The starting design was a nanobody directed at a PaaX family transcriptional regulator from Mycobacteriaceae, and it had no well-defined position on that target. All structures and binding changes described here were predicted computationally, and none was measured in the laboratory.

Target sequence: MTARARVRGIELRYLLTLYVYRFGVTTVSELVQMLDRKGFDTDGRASKAVSDALRWEVRRGRLHRVDRGRYGPGERLPRGTEHRMLRREQALLSLVAGHIDAWS

Starting nanobody: EVQLVESGGGLVQPGGSLTLSCAASGFTFSDYAMAWYRQAPGKKRELVAAITYTGSEEYMDSVKGRFTISRDNAKNSVYLQMNSLRAEDTAVYYCARTIGGPHGVDSWGQGTLVTVSS

Backbone model:
């Protein structure tokens, strides 16, 4: 499958937050590469879309800014919130064909 | 600044067990995923196991069921319990801190040698 999907808003934010909670501290550049590997496009320039989404997640307390360009997990996700995020991620992944991280 | 110090390597017979330890300092350990890599002579360094900051574990196929990665955030440490060791497990084992997924190693330990030989 060569399909790609555009993500924005809450779907983009959830993909990023789940990745950070799985792997810990990451960078904007690594998140852009992750989206591309999984077959996702963003509106406009990917680094800006990712940075904007990360700032939103920091304001919500789900992520925290560790250093310039580095983001880590915020407070532990409530179990219900994490489950809802995982279901949305699964639905998005079903729409795309891309590289599957061996550790996804 | 960032320091990762492995210990616990040695010589062991096939079927034996070893526990590797990695002491971390110089960063907020609990915010990072950690990994063990290994490198056999003449081969590329390869990912063995990874553990997320919440403790979820992933393993390469050839070590599943034999190796266990764990972490203790209070001791800033990550461990690799290796059971049912085989000759092909002979390698230098490296502790790693990752940025992003397991491919994004940004800090390595010095390595500890594990030799599995009869």
């Amino acid at each position: 499958m060569t399909a790609r999907a555009r993500v924005r808003g809450i779907e983009l934010r959830y993909l990023l937050t789940l990745y950070v909670y799985r792997f810990g501290v990451t960078t904007v550049s690594e998140l852009v590469q992750m989206l591309d590997r999984k077959g996702f496009d963003t509106d406009g320039r990917a680094s800006k879309a990712v940075s904007d989404a990360l700032r939103w997640e920091v304001r919500r307390g789900r992520l925290h800014r560790v250093d310039r360009g580095r983001y880590g997990p915020g407070e532990r996700l409530p179990r219900g919130t994490e489950h809802r995020m995982l279901r949305r991620e699964q639905a998005l992944l079903s729409l795309v064909a891309g590289h599957i991280d061996a550790w996804s | 600044e960032v320091q990762l110090v492995e210990s616990g390597g040695g010589l062991v017979q096939p079927g034996g067990s070893l526990t590797l330890s990695c002491a971390a300092s110089g960063f907020t350990f609990s915010d990072y995923a950690m990994a063990w890599y290994r490198q056999a002579p003449g081969k590329k360094r390869e990912l063995v196991a990874a553990i997320t900051y919440t403790g979820s574990e992933e393993y390469m196929d050839s070590v599943k069921g034999r190796f266990t990665i764990s972490r203790d955030n209070a001791k800033n440490s990550v461990y690799l319990q290796m059971n049912s060791l085989r000759a092909e497990d002979t390698a230098v084992y490296y502790c790693a801190r990752t940025i992003g997924g397991p491919h994004g190693v940004d800090s390595w330990g010095q390595g500890t040698l594990v030799t599995v030989s009869s």

Residues are numbered sequentially along each chain, not by an antibody scheme. Every swap was made in the binder, on the parent sequence, meaning the best design up to that point.

Tyr32Leu/Gly101Glu/Asp106Asn was predicted to diminish binding. It removed an aromatic ring from CDR1 and moved a negative charge within CDR3, but neither design could be placed reliably, so no contact explained the decline.

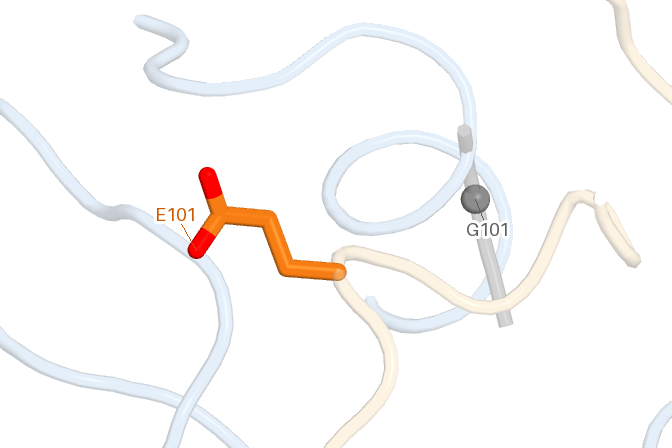
Gly101Glu is shown with the parent overlaid on the variant's pose, old side chain gray and new orange, with no target residue (otherwise blue) near enough to draw. Each close-up shows one of several predicted models, with close polar atoms joined by dashes; the text counts only contacts that most of the models share.

Tyr53Phe/Pro102Glu also lowered predicted affinity. CDR2 lost a hydroxyl and CDR3 exchanged a rigid proline for an acid, while the binding position remained uncertain.

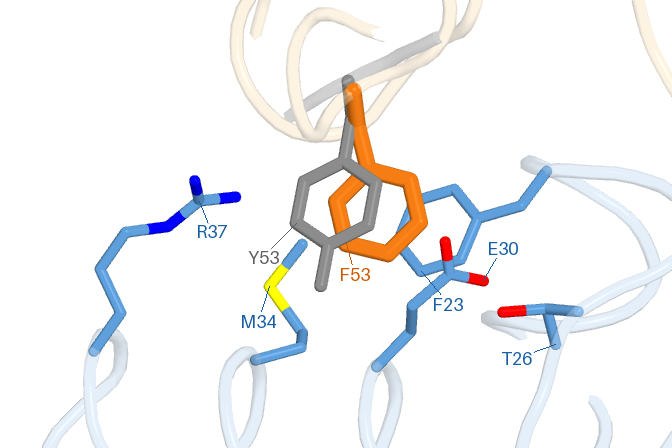
Tyr53Phe is shown near target Phe23, Thr26 and Glu30, with the parent overlaid on the variant's pose.

Thr52Ser/Arg97Lys/Asp106Tyr was predicted to be damaging. These two conservative swaps and a new aromatic in CDR3 again gave no dependable interface to interpret.

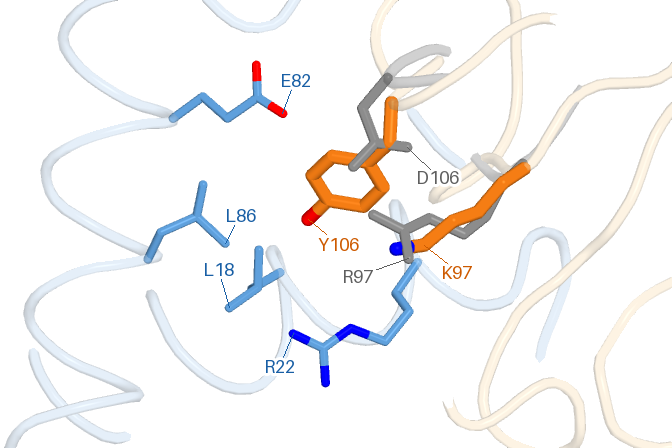
Asp106Tyr and Arg97Lys appear with target Leu18, Arg22, Glu82 and Leu86, with the parent overlaid on the variant's pose.

Ala33Leu/Thr98Gly was predicted to boost binding and became the parent sequence. The nanobody now had a defined position, with its Leu33 in CDR1 against target Phe23 and its Gly98 just grazing target Val25. Leucine offers an aromatic ring more nonpolar surface than alanine does, and glycine may have let CDR3 bend into place, although the two effects could not be separated.

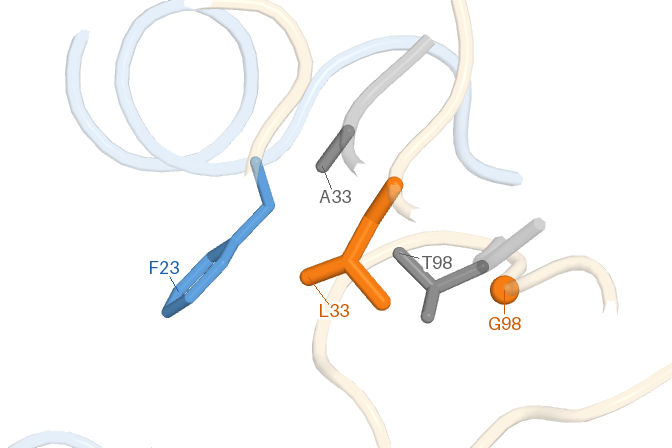
Ala33Leu and Thr98Gly are shown with target Phe23.

With Tyr53Leu/Glu58Asp/Ile99Glu, predicted affinity rose again, and all three swaps were carried forward. Binder Tyr53 had touched target Tyr21 and hydrogen-bonded to its backbone. Leu53 instead formed a backbone hydrogen bond with target Arg22, while still resting on Phe23, Gly24 and Pro73. Binder Asp58 lost contact with target Ala102 but gained a hydrogen bond to Trp103.

Where binder Ile99 had lain against target Thr26 and Thr27, Glu99 kept the Thr27 contact and formed a salt bridge with target Arg70, a plausible source of the gain. Elsewhere, target Trp103 exchanged binder Leu47 for Leu33 and Thr52, and binder Asp31 shifted its packing from target Val25 to Pro73.

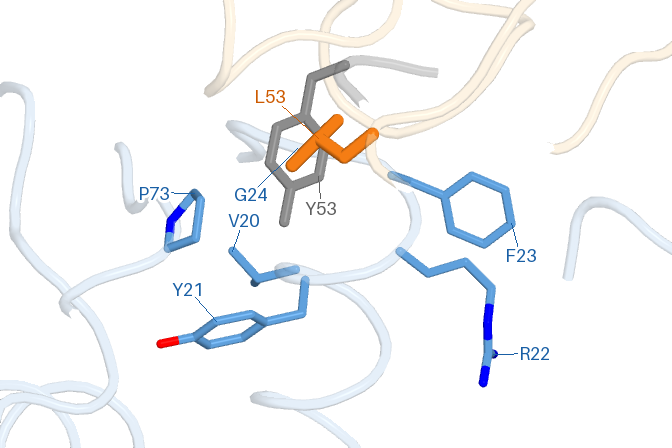
Tyr53Leu is shown among target Tyr21, Arg22, Phe23, Gly24 and Pro73.

Tyr32Trp/Asp58Thr was predicted to be severely damaging. In the parent sequence, binder Tyr32 had leaned on target Val25 and binder Asp58 had hydrogen-bonded to target Trp103, but the variant had no reliable placement. The bulkier ring or the loss of the acid could have been responsible.

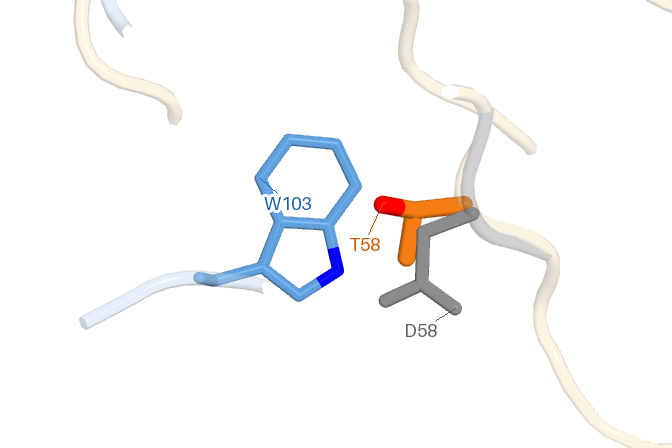
Asp58Thr is shown beside target Trp103, with the variant overlaid on the parent's pose.

Glu57Trp/Pro102Val sharply reduced predicted affinity and left the pose unresolved. Binder Glu57 had only brushed target Trp103, whereas binder Pro102 had rested against it. Removing the proline may have loosened CDR3, though the added tryptophan could also have interfered.

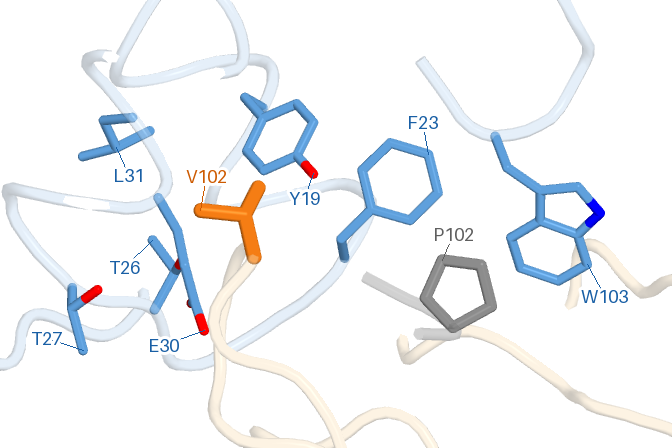
Pro102Val appears near target Tyr19, Phe23 and Trp103, with the variant overlaid on the parent's pose.

Asp58Glu/His103Arg was predicted to be advantageous and became the parent sequence. The restored binder Glu58 still lay against target Trp103, without the hydrogen bond that aspartate had made. Binder Arg103 lightly touched the same tryptophan, where histidine had made no steady contact, and binder Leu53 gained contact with target Tyr21. These small shifts did not clearly explain the improvement, but they suggested that the hydrogen bond was dispensable.

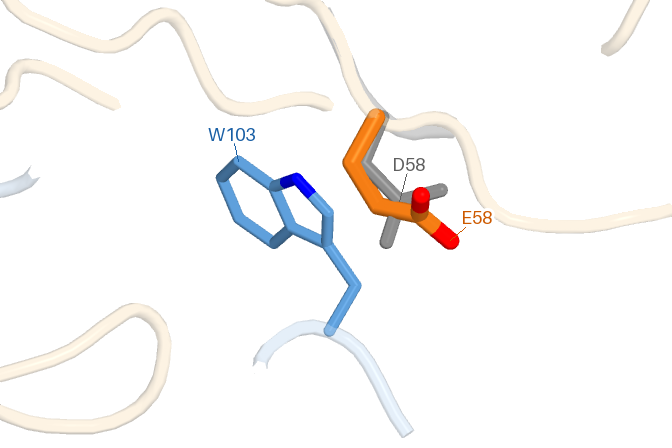
Asp58Glu is shown next to target Trp103.

For Tyr32Thr/Leu53Ile/Glu58Lys, predicted affinity fell steeply, and no clear pose remained. Binder Tyr32 had both contacted target Val25 and hydrogen-bonded to Arg70, a span that threonine is probably too short to cover. Branching near the backbone at binder position 53 and charge reversal at 58 may have added to the loss.

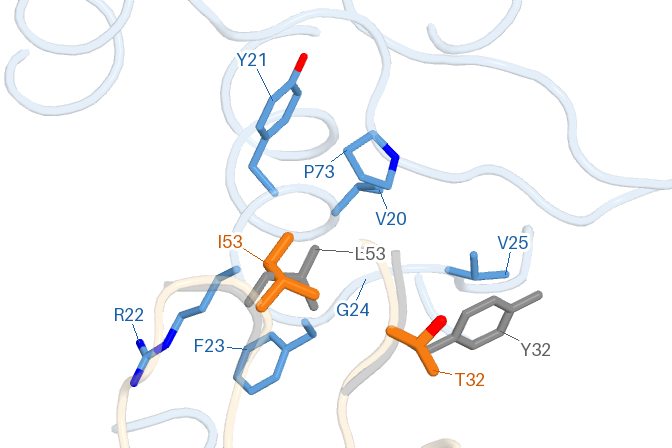
Leu53Ile and Tyr32Thr appear with target Val20 to Val25 and Pro73, with the variant overlaid on the parent's pose.

Tyr32Trp/Leu53Glu/Arg103Tyr was predicted to diminish binding greatly, and the nanobody lost its defined position. Binder Leu53 had nestled against target Tyr21, Gly24 and Pro73, a largely nonpolar patch likely to disfavor a carboxylate. Tryptophan at binder position 32 again accompanied a large loss, without being tested alone.

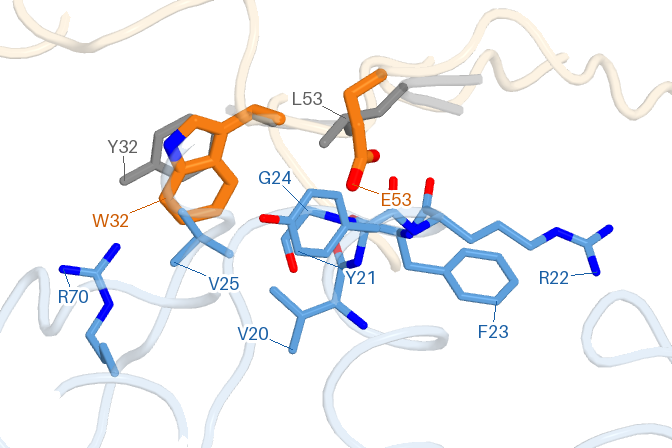
Leu53Glu and Tyr32Trp appear with target Tyr21, Gly24, Val25 and Arg70, with the variant overlaid on the parent's pose.

Tyr32Ile/Glu58Leu/Gly100Ala was predicted to be highly damaging, with no trustworthy placement. Binder Gly100 had shared a backbone hydrogen bond with target Val25, a close approach that a methyl group might disturb. The variant also lacked the tyrosine hydroxyl that could reach target Arg70 and the glutamate beside target Trp103.

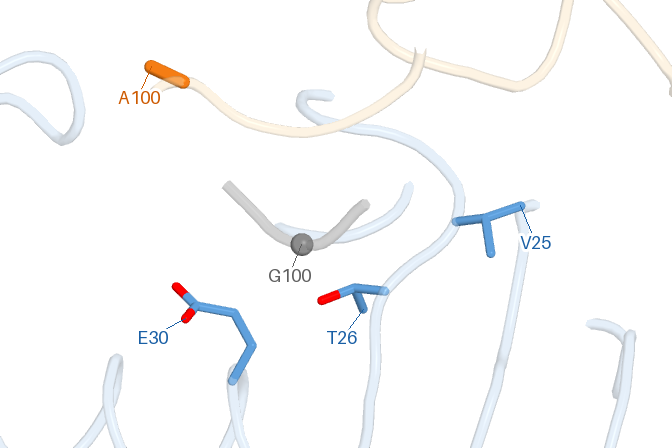
Gly100Ala is shown near target Val25, Thr26 and Glu30, with the variant overlaid on the parent's pose.

Leu53Phe/Arg103Gly brought a large fall in predicted affinity and an uncertain pose. Because binder Arg103 had hardly touched the target, a poor fit of phenylalanine in the leucine's niche was one reasonable explanation. Extra flexibility in CDR3 from the glycine was another.

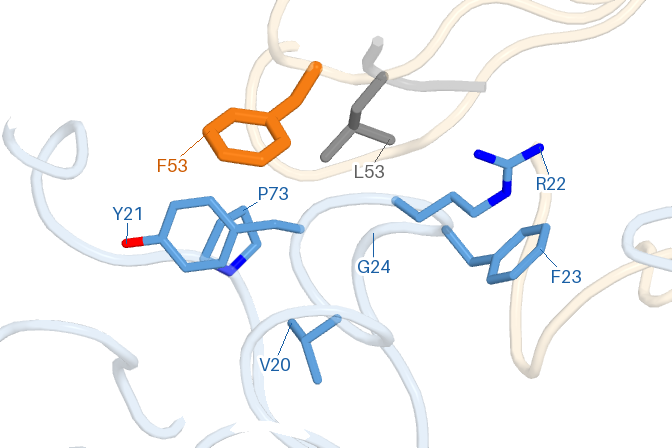
Leu53Phe is shown among target Tyr21, Arg22, Gly24 and Pro73.

Asp31Ile/Glu99Leu/Arg103Asn was predicted to diminish binding, though the pose survived. Binder Ile31 kept the backbone hydrogen bond to target Val25, and binder Asn103 grazed target Glu30. Binder Leu99 touched target Val25, Thr27 and Arg70 but could not form the salt bridge, and binder Tyr32 lost its hydrogen bond to that arginine. New nonpolar contacts apparently did not compensate for these polar ones.

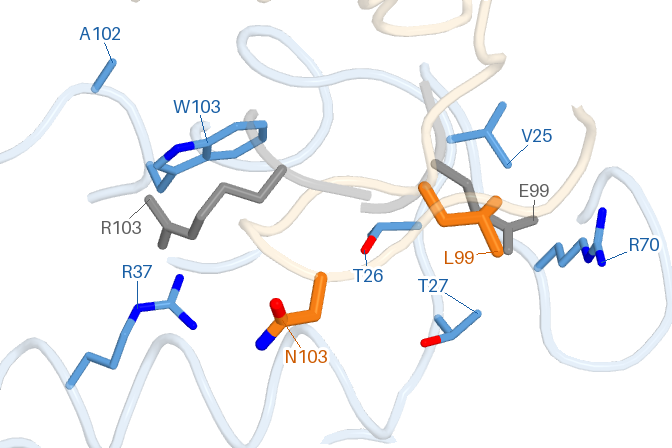
Glu99Leu and Arg103Asn are shown with target Val25, Thr27, Arg70 and Trp103.

With Asp31Ser/Gly100Gln/Gly101Ile, predicted affinity dropped sharply and the interface became undefined. Binder residues 31 and 100 had both hydrogen-bonded to the backbone of target Val25, while binder Gly101 had skimmed target Tyr19, Phe23, Thr26 and Glu30. Two large side chains may have crowded or stiffened this stretch of CDR3.

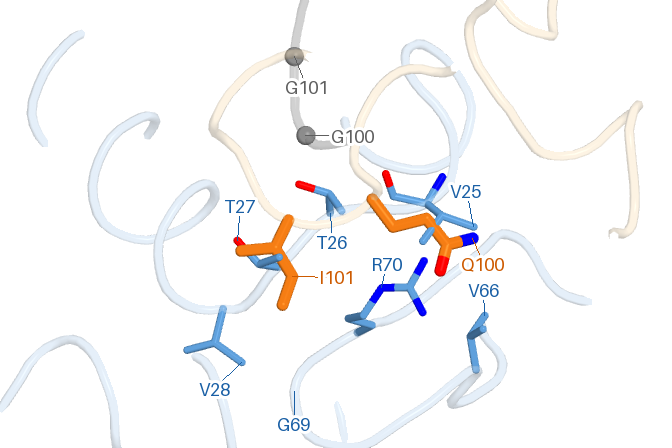
Gly101Ile and Gly100Gln appear near target Val25, Thr26, Thr27 and Arg70, with the variant overlaid on the parent's pose.

Leu53Phe/Ser56Trp/Gly100Asn was predicted to be severely damaging, despite retaining a pose. Binder Asn100 kept the backbone bond to target Val25 and added hydrogen bonds to Thr27, while binder Trp56 settled against target Trp103. However, binder Phe53 lost the backbone bond to target Arg22 and the contact with Gly24, and binder Thr52 left target Phe23. These losses around CDR2 seemed to outweigh the added contacts.

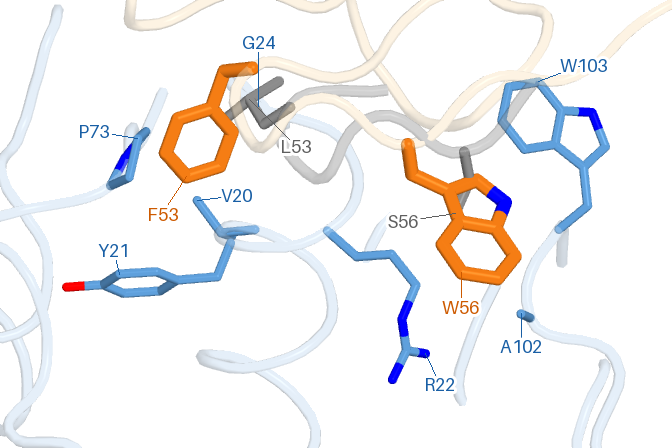
Leu53Phe and Ser56Trp are shown with target Tyr21, Arg22, Pro73 and Trp103.

Asp31Leu/Arg103Lys greatly lowered predicted affinity. Binder Leu31 preserved the aspartate's contacts with target Val25 and Pro73, and binder Lys103 made no steady contact. Binder Leu53 parted from target Tyr21, as did binder Pro102 from target Phe23, but these modest changes did not readily account for so large a fall.

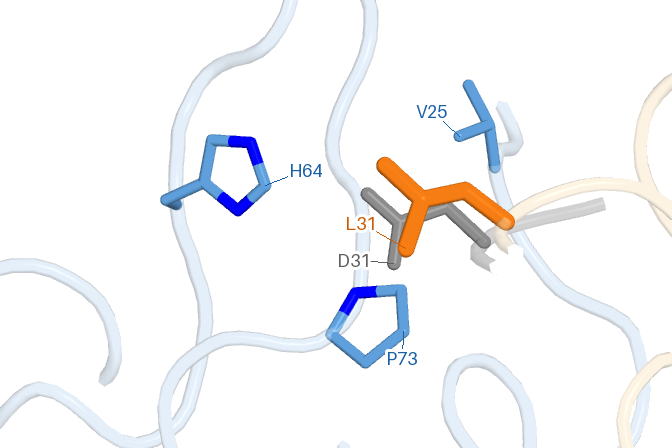
Asp31Leu is shown with target Val25, His64 and Pro73.

Leu53Asp/Ser56Ile was predicted to diminish binding severely, leaving no dependable pose. Binder Ser56 had only grazed target Arg22 and Trp103, so the likelier cause was the acid at binder position 53, facing the patch where leucine had sat.

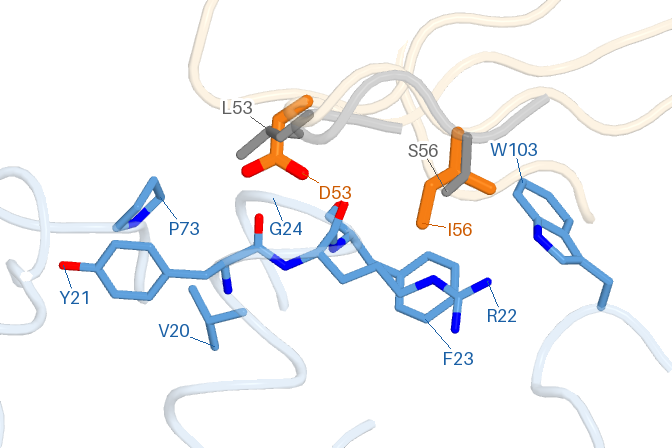
Leu53Asp and Ser56Ile appear with target Tyr21, Arg22, Pro73 and Trp103, with the variant overlaid on the parent's pose.

The best design overall differed from the start by Ala33Leu/Tyr53Leu/Thr98Gly/Ile99Glu/His103Arg, with position 58 back at glutamate. It was predicted to bind far better than the starting nanobody, through a confidently modelled interface.

Final nanobody: EVQLVESGGGLVQPGGSLTLSCAASGFTFSDYLMAWYRQAPGKKRELVAAITLTGSEEYMDSVKGRFTISRDNAKNSVYLQMNSLRAEDTAVYYCARGEGGPRGVDSWGQGTLVTVSS

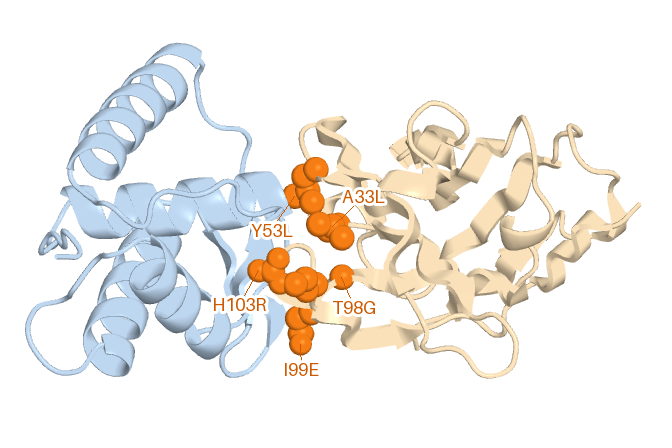
The whole final complex is shown with the target pale blue, the binder pale orange and the side chains that differ from the start as orange spheres.

Taken together, the predictions favored a binder that paired with the target's backbone, using binder residues 31 and 100 at target Val25 and binder residue 53 at target Arg22. Nonpolar side chains surrounded these bonds, with binder Leu33 and Pro102 against target Phe23 and Trp103, and binder Leu53 against target Tyr21, Gly24 and Pro73. Binder Ala50, Thr52 and Glu58 also lined the tryptophan. Target Arg70 appeared to prefer polar partners, taking salt bridges from binder Glu99 and Asp106 and a hydrogen bond from binder Tyr32, despite the nearby positive charge of binder Arg97.

Because swaps always came in groups, the preference at any one binder position remained an inference. The predictions favored glycines at 98, 100 and 101, and disfavored variants that replaced Asp31, Tyr32 or Pro102, removed the acid at 99, or exchanged Leu53 for an acidic, aromatic or beta-branched residue. Extra contacts brought no predicted benefit when the backbone bond to target Arg22 or the Glu99 salt bridge to target Arg70 was lost along the way.